Side-chain replacements in a minibinder against a ubiquinone biosynthesis O-methyltransferase

A tryptophan on a beta strand, surrounded by other aromatic side chains, is the most distinctive residue of this site. The target is a Bacillales protein annotated as mitochondrial ubiquinone biosynthesis O-methyltransferase, and the designs were a ranked series of variants of a 66-residue helical minibinder. All the structures and effects described here were predicted by computer, and none was checked at the bench.

Target sequence: MTYGRFAYLYDRLMEDIPYDKWLQVLEEYSTKYKLEGKRLLDVACGTGELSCRFAMQGFQVTGVDLSEDMLAVATAKAEAEGFKIPFYQQNMAELEVMSQFDFITIFCDSINYLSSEQEVIQTFEGVANHLNENGLFLFDVHSEYKMENIFKDQTFTHIDEDICYIWNCFEGEFPLSVDHELTFFVSDLSKRKYDRVEEFHFQRTFPIQQYKIWLEQAGFETLHILGDLENHPPTEETERILFIARKKS

Starting binder: MRRERARRFRRLLDALLEDMVESRRALRARGGEAGERAARAVASEYIRIFFHIPMNSGNLRELRQR

Modelled complex:
Amino acid sequence: MTYGRFAYLYDRLMEDIPYDKWLQVLEEYSTKYKLEGKRLLDVACGTGELSCRFAMQGFQVTGVDLSEDMLAVATAKAEAEGFKIPFYQQNMAELEVMSQFDFITIFCDSINYLSSEQEVIQTFEGVANHLNENGLFLFDVHSEYKMENIFKDQTFTHIDEDICYIWNCFEGEFPLSVDHELTFFVSDLSKRKYDRVEEFHFQRTFPIQQYKIWLEQAGFETLHILGDLENHPPTEETERILFIARKKS
Amino acid sequence: MRRERARRFRRLLDALLEDMVESRRALRARGGEAGERAARAVASEYIRIFFHIPMNSGNLRELRQR
Repeated sequence: MTYGRFAYLYDRLMEDIPYDKWLQVLEEYSTKYKLEGKRLLDVACGTGELSCRFAMQGFQVTGVDLSEDMLAVATAKAEAEGFKIPFYQQNMAELEVMSQFDFITIFCDSINYLSSEQEVIQTFEGVANHLNENGLFLFDVHSEYKMENIFKDQTFTHIDEDICYIWNCFEGEFPLSVDHELTFFVSDLSKRKYDRVEEFHFQRTFPIQQYKIWLEQAGFETLHILGDLENHPPTEETERILFIARKKS
Repeated sequence: MRRERARRFRRLLDALLEDMVESRRALRARGGEAGERAARAVASEYIRIFFHIPMNSGNLRELRQR
């Protein structure tokens, strides 16, 4: 197998992720609130896909993520696309970037990986401390519907001669939480044995009203709440909730 | 059109997992503990990608089993 095949499959799969919808929301509400500044902090930027898209649209981007490995990929991606984007290793619950921003984003349910309510509160406070007056904070989270109806007690399986996997979504310790357990059995060269490979991920969300309370406590005004990255409020079956908040003076 | 998109998505995920198997096999063929360590690391990377793509694409329901 060659690296070219992996890159091809990766590119094809990433096409199914609607990154342009996140960008469209950011641009639409930047225009709506007439924000002239272009400084943007992309929190939990991962491999920098959105960071690069924001830069392509003229935002002055800084990215942060907890993973040095992700940031190495993000840096290489940005350089390959001709952008000079500073990337720093930071915990979103302990942000310490020596700049102020007009926009701060935490996209792709990144907040849902935080382990406690206190970390969400600290994240919102840190965002407020790095945002200029009247700056916009945008973030998205899993809905209650997604946690209860899409993940909770669901199992995804595959059985193949070379690979078997079981992805269990167990109800987590806290309300609206899920423990993702991915167990893979991958054949070895002998074809008589399988290696067990495991991945574990915790996710937790909260009711919309709880996010609004925490935003207000951190000094934000919630301006809009969107369902599934569209220009309408969430419905009962919305899976992704996006908040648009403004820092109060 | 939704059914064709779902079939394409599943085929791409299957191809990703097949690529994982081939990559592990190639790394192990090099031999030694370095080969085994590389094979484990590559599997974890593929599985992390496998986890995040349905999560962010809205195609998670296409992985449901009956």

The binder's first helix ran from the target's helical Phe6, Leu9 and Leu13 toward its sheet. The second faced the sheet around that tryptophan, target Trp167, and the third lay against target Phe151 and Phe156. Each trial was built on and compared with the best design so far, called the parent.

Trial 1 was R48A+F50L, in the second helix. Binder Arg48 had formed a salt bridge with target Glu199, and Phe50 had rested against target Tyr165, Trp167, Leu182 and Phe184. The predicted effect on binding, judged against the parent, was a reduction. The variant could not be placed reliably, so the lost charge and the lost ring both remained suspects.

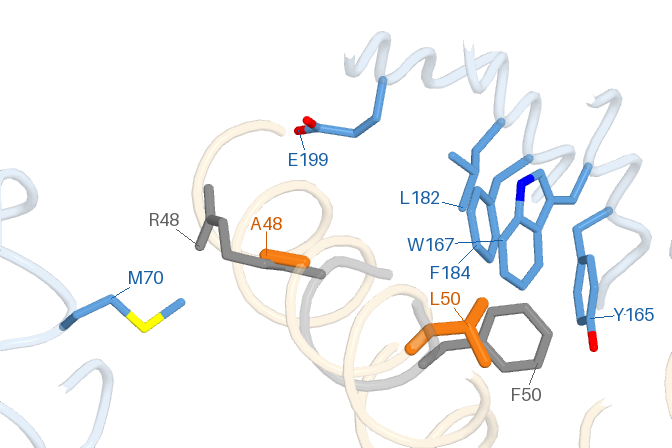
R48A+F50L near target Trp167, Phe184 and Glu199, with old side chains gray, new ones orange and target residues blue. Throughout, dashed lines are the polar contacts of just the one model drawn; some don't hold up in repeat predictions, and the text doesn't count them.

Trial 2, R25L+R28K, changed the first helix, where Arg25 had touched target Leu189 near the like-charged Lys191, and Arg28 had paired with target Asp195. Were the binder to take on these replacements, the expected result would be a loss of binding. No dependable structure emerged. Possibly arginine's reach and hydrogen bonding suited this polar edge better.

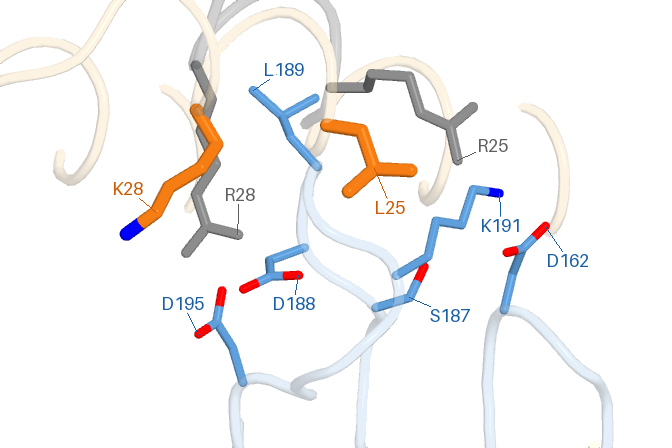
R25L+R28K overlaid on the parent's pose, near target Leu189, Lys191 and Asp195.

Trial 3 was L16F+R24M, also in the first helix. Leu16 had contacted target Phe6 and Leu13, while Arg24 had met target Val186 and formed a salt bridge with Asp195. The pair strengthened predicted binding and was carried forward. Phe16 kept the same partners, and Met24 retained only target Val186. Added hydrophobic surface may have outweighed the salt bridge, though neither replacement was tested alone.

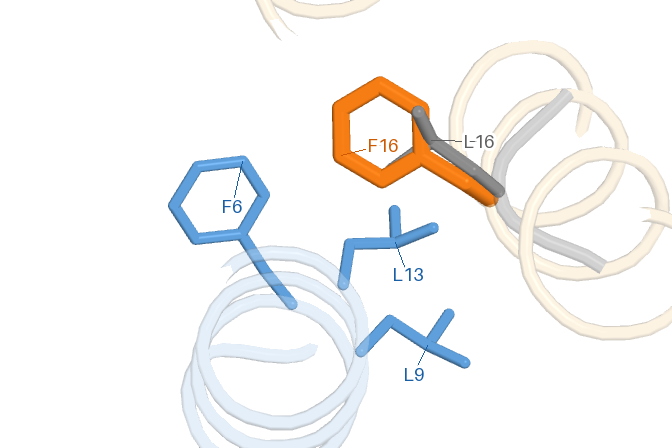
L16F beside target Phe6, Leu9 and Leu13.

Trial 4 was I47Q+L63G. In the second helix, Ile47 had sat on target Leu182, Phe184, Val197 and Glu199; in the third, Leu63 had covered target Phe156 and Trp167. The computed effect on binding was a large reduction, with no trustworthy pose. A polar amide probably suited that mostly greasy patch poorly, and glycine both removes a side chain and tends to loosen helices.

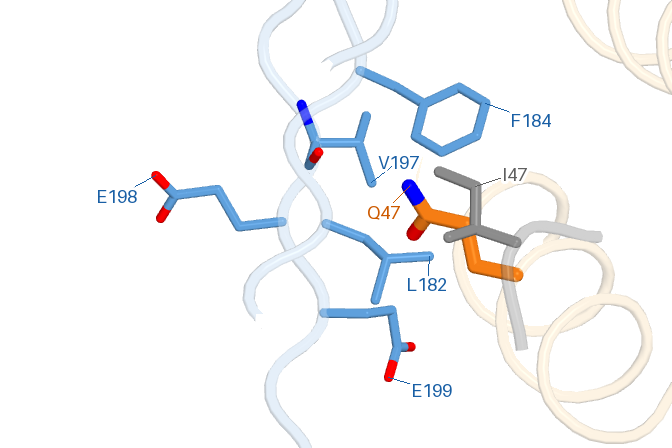
I47Q overlaid on the parent's pose, near target Leu182, Phe184 and Val197.

Trial 5, L60M+R61I, altered the third helix, where Leu60 had touched target Phe151, Phe156 and Trp167, and Arg61 had paired with target Glu239. With these replacements, the modelled result was essentially no change in binding, and the parent stayed. Met60 kept the aromatic neighbours and added target Ile150, while Ile61 found no stable partner. The salt bridge was perhaps dispensable, or its loss was offset.

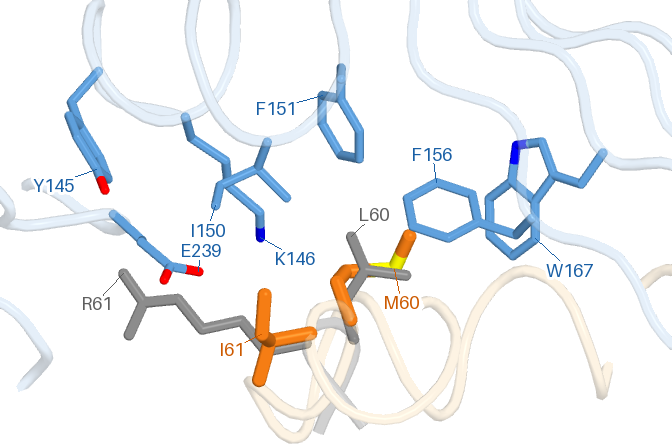
L60M+R61I near target Ile150, Phe151, Phe156 and Glu239.

Trial 6 was N56Q+N59Y, where the second helix gives way to the third. Asn56 had contacted target Ile17 and Cys108, and Asn59 had only grazed target Asp16. The pair strengthened modelled binding and entered the parent. Gln56 kept its packing and added hydrogen bonds to target Asp109 and Arg240, while Tyr59 settled against target Asp16. Greater reach plausibly helped at either position.

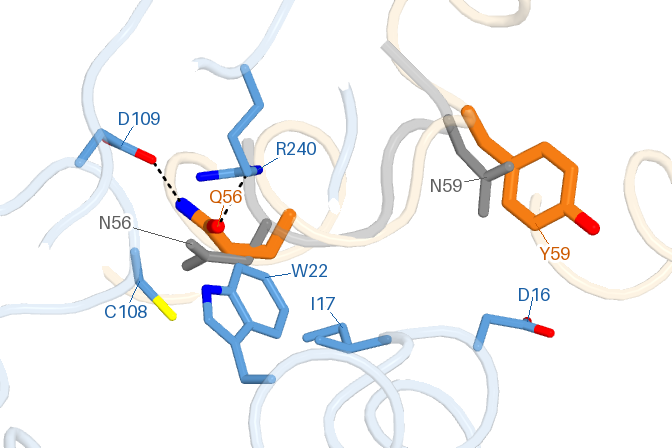
N56Q+N59Y near target Asp16, Asp109 and Arg240.

Trial 7 combined R25M+R28P+H52R+M55R. Binder Arg25 had engaged target Asp162, Ser187 and Leu189, and Arg28 target Asp195. In the second helix, His52 had touched target Tyr113, and Met55 target His142, Phe151, Trp167 and Gln203. The predicted effect on binding was a large reduction. The binder's placement was uncertain, but lost salt bridges, proline in a helix and a charge among aromatic rings were all plausible costs.

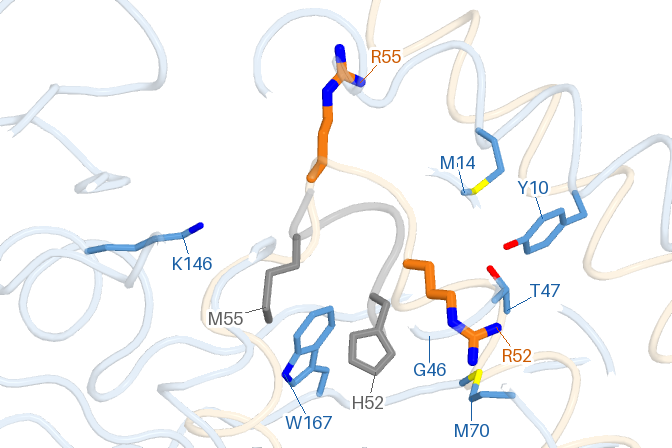
H52R+M55R overlaid on the parent's pose, near target Met70, Lys146 and Trp167.

Trial 8 was I49F+P54V, in the second helix. Ile49 had touched target Phe6 and Tyr10, while Pro54 had lacked a consistent partner. With both replacements, the computed result was improved binding, and this became the parent. Phe49 additionally reached target Thr47, Met70 and Val73, and Val54 met target Trp167. Broader packing, a more regular helix without proline, or both could have been responsible.

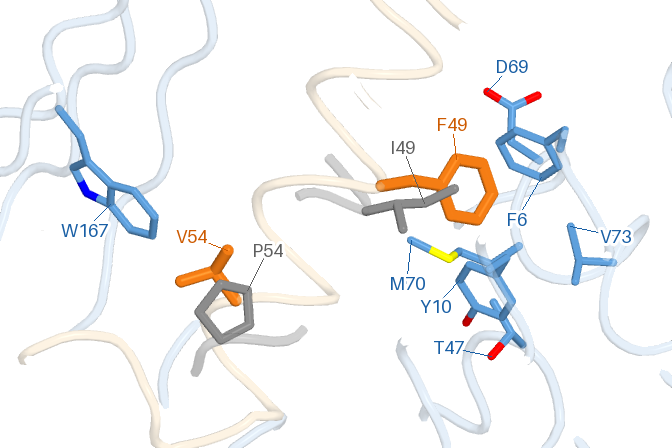
I49F+P54V near target Phe6, Tyr10, Met70 and Trp167.

Trial 9 was M24S+H52M. Binder Met24 had rested on target Val186 and Asp195, and His52 now lay against target Met70. The pair left predicted binding about unchanged and was not kept. Ser24 scarcely reached the old partners, whereas Met52 contacted target Tyr10 as well as Met70. A small loss and a small gain may have cancelled.

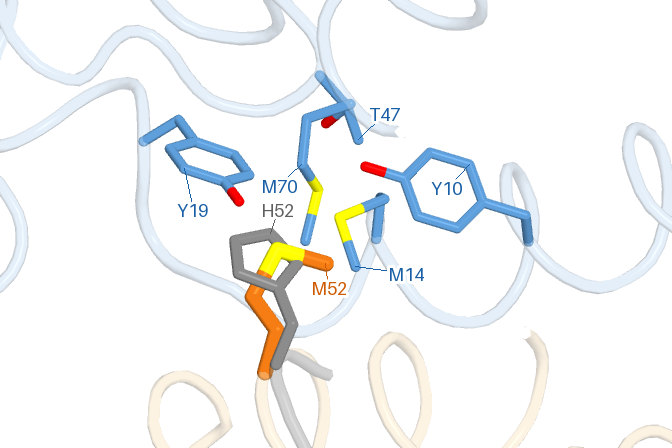
H52M near target Tyr10, Met14 and Met70.

Trial 10, Y46I+F50L+F51H+H52F, reworked the second helix. Tyr46 had touched target Phe6, and His52 target Met70. Phe50 had covered its patch of sheet, and Phe51 had nestled among target Tyr113, Trp167, His180, Leu182 and His201. The modelled effect on binding was a large reduction. Ile46 still met target Phe6 and Phe52 reached target Ile17, but Leu50 kept only target Trp167. His51 hydrogen-bonded to target Tyr113 while losing Leu182. Thinner packing on the sheet seemed the likeliest cause, consistent with trial 1.

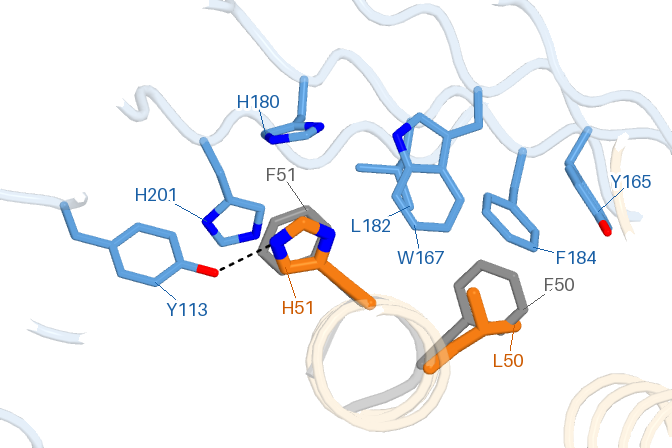
F50L+F51H near target Tyr113, Trp167, Leu182 and Phe184.

Trial 11 was L12G+L17M, in the first helix. Leu12 had lain against target Arg12 and Leu13, and Leu17 against target Ile163, Tyr165 and Phe184. Were the binder to adopt these, the expected result would be weaker binding. Gly12 hardly reached target Leu13, and Met17 lacked the contact with target Tyr165. Glycine may have cost both packing and helix stability.

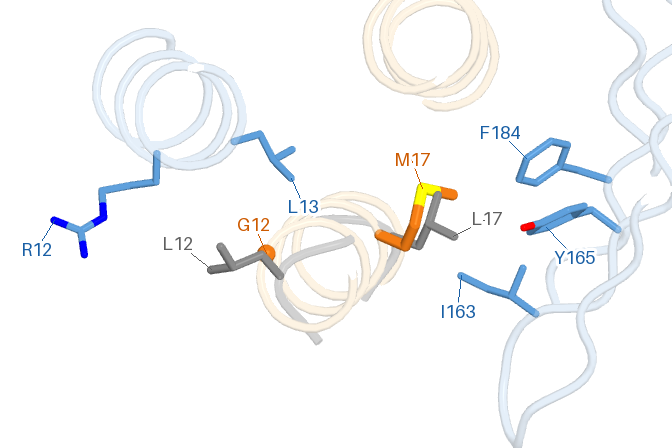
L12G+L17M near target Arg12, Leu13, Ile163 and Tyr165.

Trial 12 combined F16L+M24S+A43V+H52F. Binder Phe16 had contacted target Phe6 and Leu13, Met24 target Val186 and Asp195, Ala43 target Val197, and His52 target Met70. The set strengthened predicted binding and became the parent, superseding both replacements from trial 3. Leu16 kept the same partners, and Ser24 made only glancing contact. From the second helix, Val43 spanned target Val186 and Val197, and Phe52 lay on target Met14 and Ile17. These nonpolar contacts may have helped, though no single replacement could be credited.

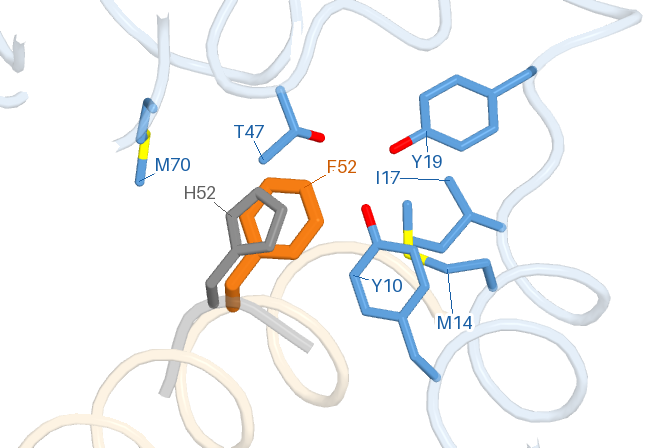
H52F near target Met14, Ile17 and Met70.

Trial 13 was S23L+F51W. Ser23, in the first helix, had brushed target Thr2, and Phe51 had occupied its aromatic pocket. The computed effect on binding was a reduction. Leu23 reached target Met1, while Trp51 kept target His180, Leu182 and His201 but lost Tyr113 and Trp167. The larger ring system perhaps could not sit as phenylalanine had.

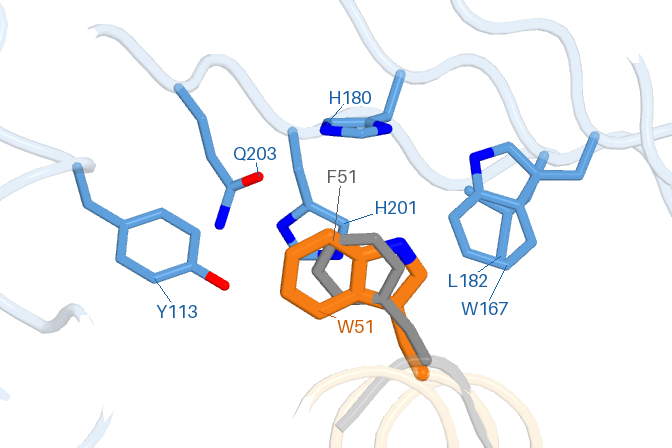
F51W among target Tyr113, Trp167, His180 and His201.

Trial 14 combined R8M+F51S+V54M+S57M. In the first helix, Arg8 had formed salt bridges with target Glu15 and Asp16. Binder Phe51 had filled its pocket, Val54 had touched target Trp167, and Ser57 had skimmed target Asp16 and Ile17. With this set, the predicted result was a large loss of binding. Met54 and Met57 packed against those same neighbours, but Met8 lost the salt bridges and Ser51 made only faint contacts. Binder Phe50 also came away from target Trp167. The emptied pocket and missing charge were the likely costs.

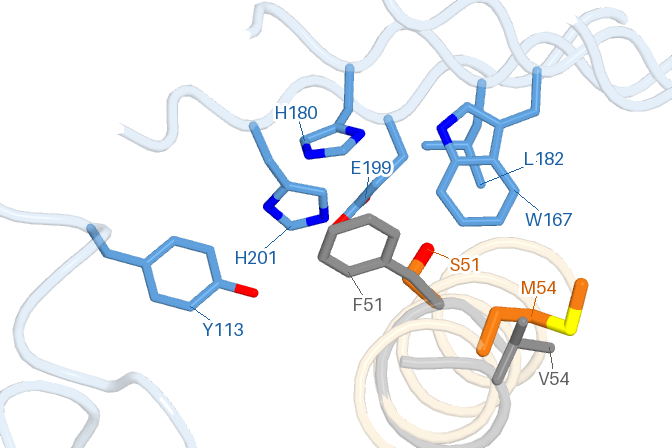
F51S+V54M near target Trp167, Leu182 and His201.

Trial 15 was R8N+A15Y+Y46F+V54M. Binder Arg8 had paired with the same target acids, while Ala15, Tyr46 and Val54 had touched target Leu9, Phe6 and Trp167, respectively. The set weakened modelled binding. Asn8 had no lasting contact, Phe46 shifted to target Phe184, and Tyr15 and Met54 kept the old partners. Lost salt bridges may have contributed, as may the contacts that disappeared elsewhere along the first helix.

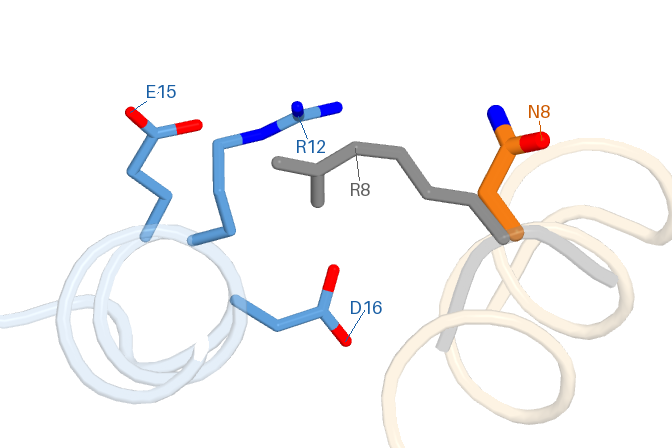
R8N near target Arg12, Glu15 and Asp16.

Trial 16 was E18Q+F51Y. Glu18, in the first helix, had formed a salt bridge with target Arg5, and Phe51 had sat in its pocket. The predicted effect on binding was roughly neutral, so the parent stayed. Gln18 disengaged, while Tyr51 preserved all the pocket contacts and hydrogen-bonded to target Tyr113. Keeping the six-membered ring probably preserved the fit.

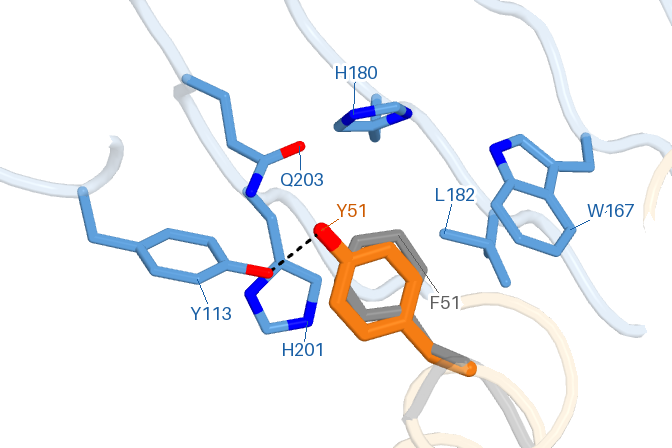
F51Y among target Tyr113, Trp167, Leu182 and His201.

Trial 17, S44R+F52M, changed the second helix, where Ser44 had hydrogen-bonded to target Glu199 and Phe52 had covered target Met14 and Ile17. Were the binder to take on this pair, the expected result would be little or no change in binding, and the parent was retained. Arg44 leaned on target Val197, and Met52 kept target Met14, suggesting some tolerance at both positions.

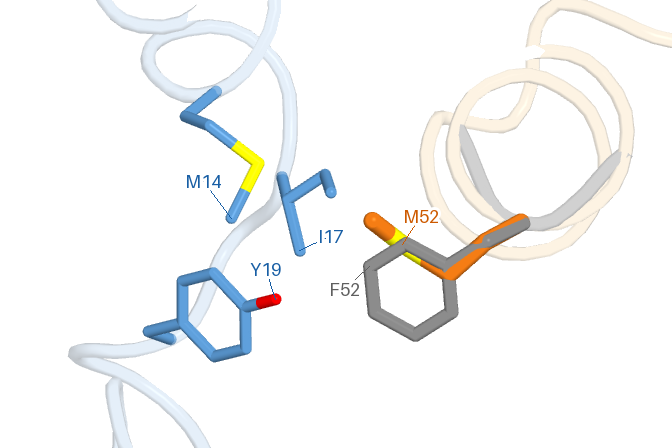
F52M near target Met14, Ile17 and Tyr19.

Trial 18 was R8D+F51N. Binder Arg8 had bridged to target Glu15 and Asp16, and Phe51 had lain in the pocket beside target Trp167. The pair weakened predicted binding. Asp8 held no regular contact, and Asn51 hydrogen-bonded to target His201 but lost Tyr113 and His180. An acid facing acids was probably unfavourable, and a hydrogen bond may have been a poor substitute for a ring.

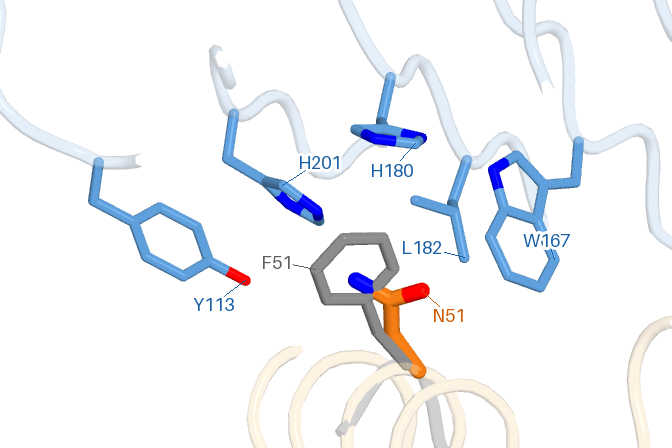
F51N among target Tyr113, His180 and His201.

The best design overall came from trial 12. It carried R24S+A43V+I49F+H52F+P54V+N56Q+N59Y relative to the start, ranked far above it in predicted binding, and had a confidently modelled interface.

Final binder: MRRERARRFRRLLDALLEDMVESSRALRARGGEAGERAARAVVSEYIRFFFFIVMQSGYLRELRQR

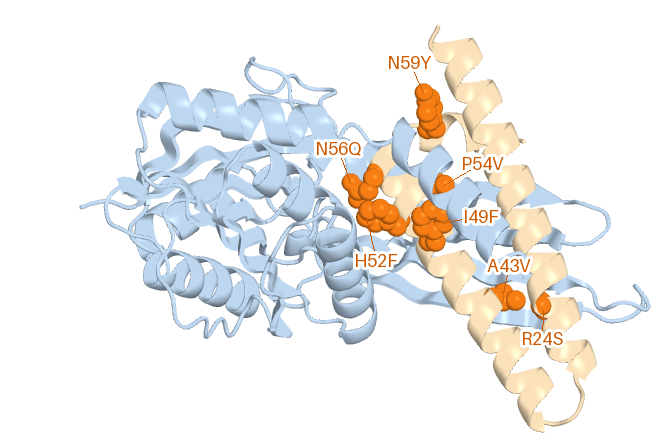
The whole final complex, with the target pale blue, the binder pale orange and side chains that differ from the start as orange spheres.

The predictions favored a second helix with a broad hydrophobic face, although replacements always came in groups, so each positional preference is an inference. On the binder, that meant Ile47 and Phe50 against the target's sheet, and phenylalanine or tyrosine at 51 beside target Trp167. Around them, the favored designs had valine at 43 and 54, phenylalanine at 49, and phenylalanine or methionine at 52. Binder Leu12, Met55, Leu60 and Leu63 extended the nonpolar surface, while positions 16 and 24 accepted quite different side chains.

At the polar rim, the models favored long side chains with complementary partners: binder Arg8 by target Glu15 and Asp16, binder Arg25 and Arg28 by target Asp162 and Asp195, and binder Gln56 by target Asp109 and Arg240, accompanied by binder Tyr59. They disfavored variants that removed those arginines, shrank Phe50, put tryptophan or a smaller polar residue at 51, made 47 or 55 polar or charged, or introduced glycine or proline into the contacting helices.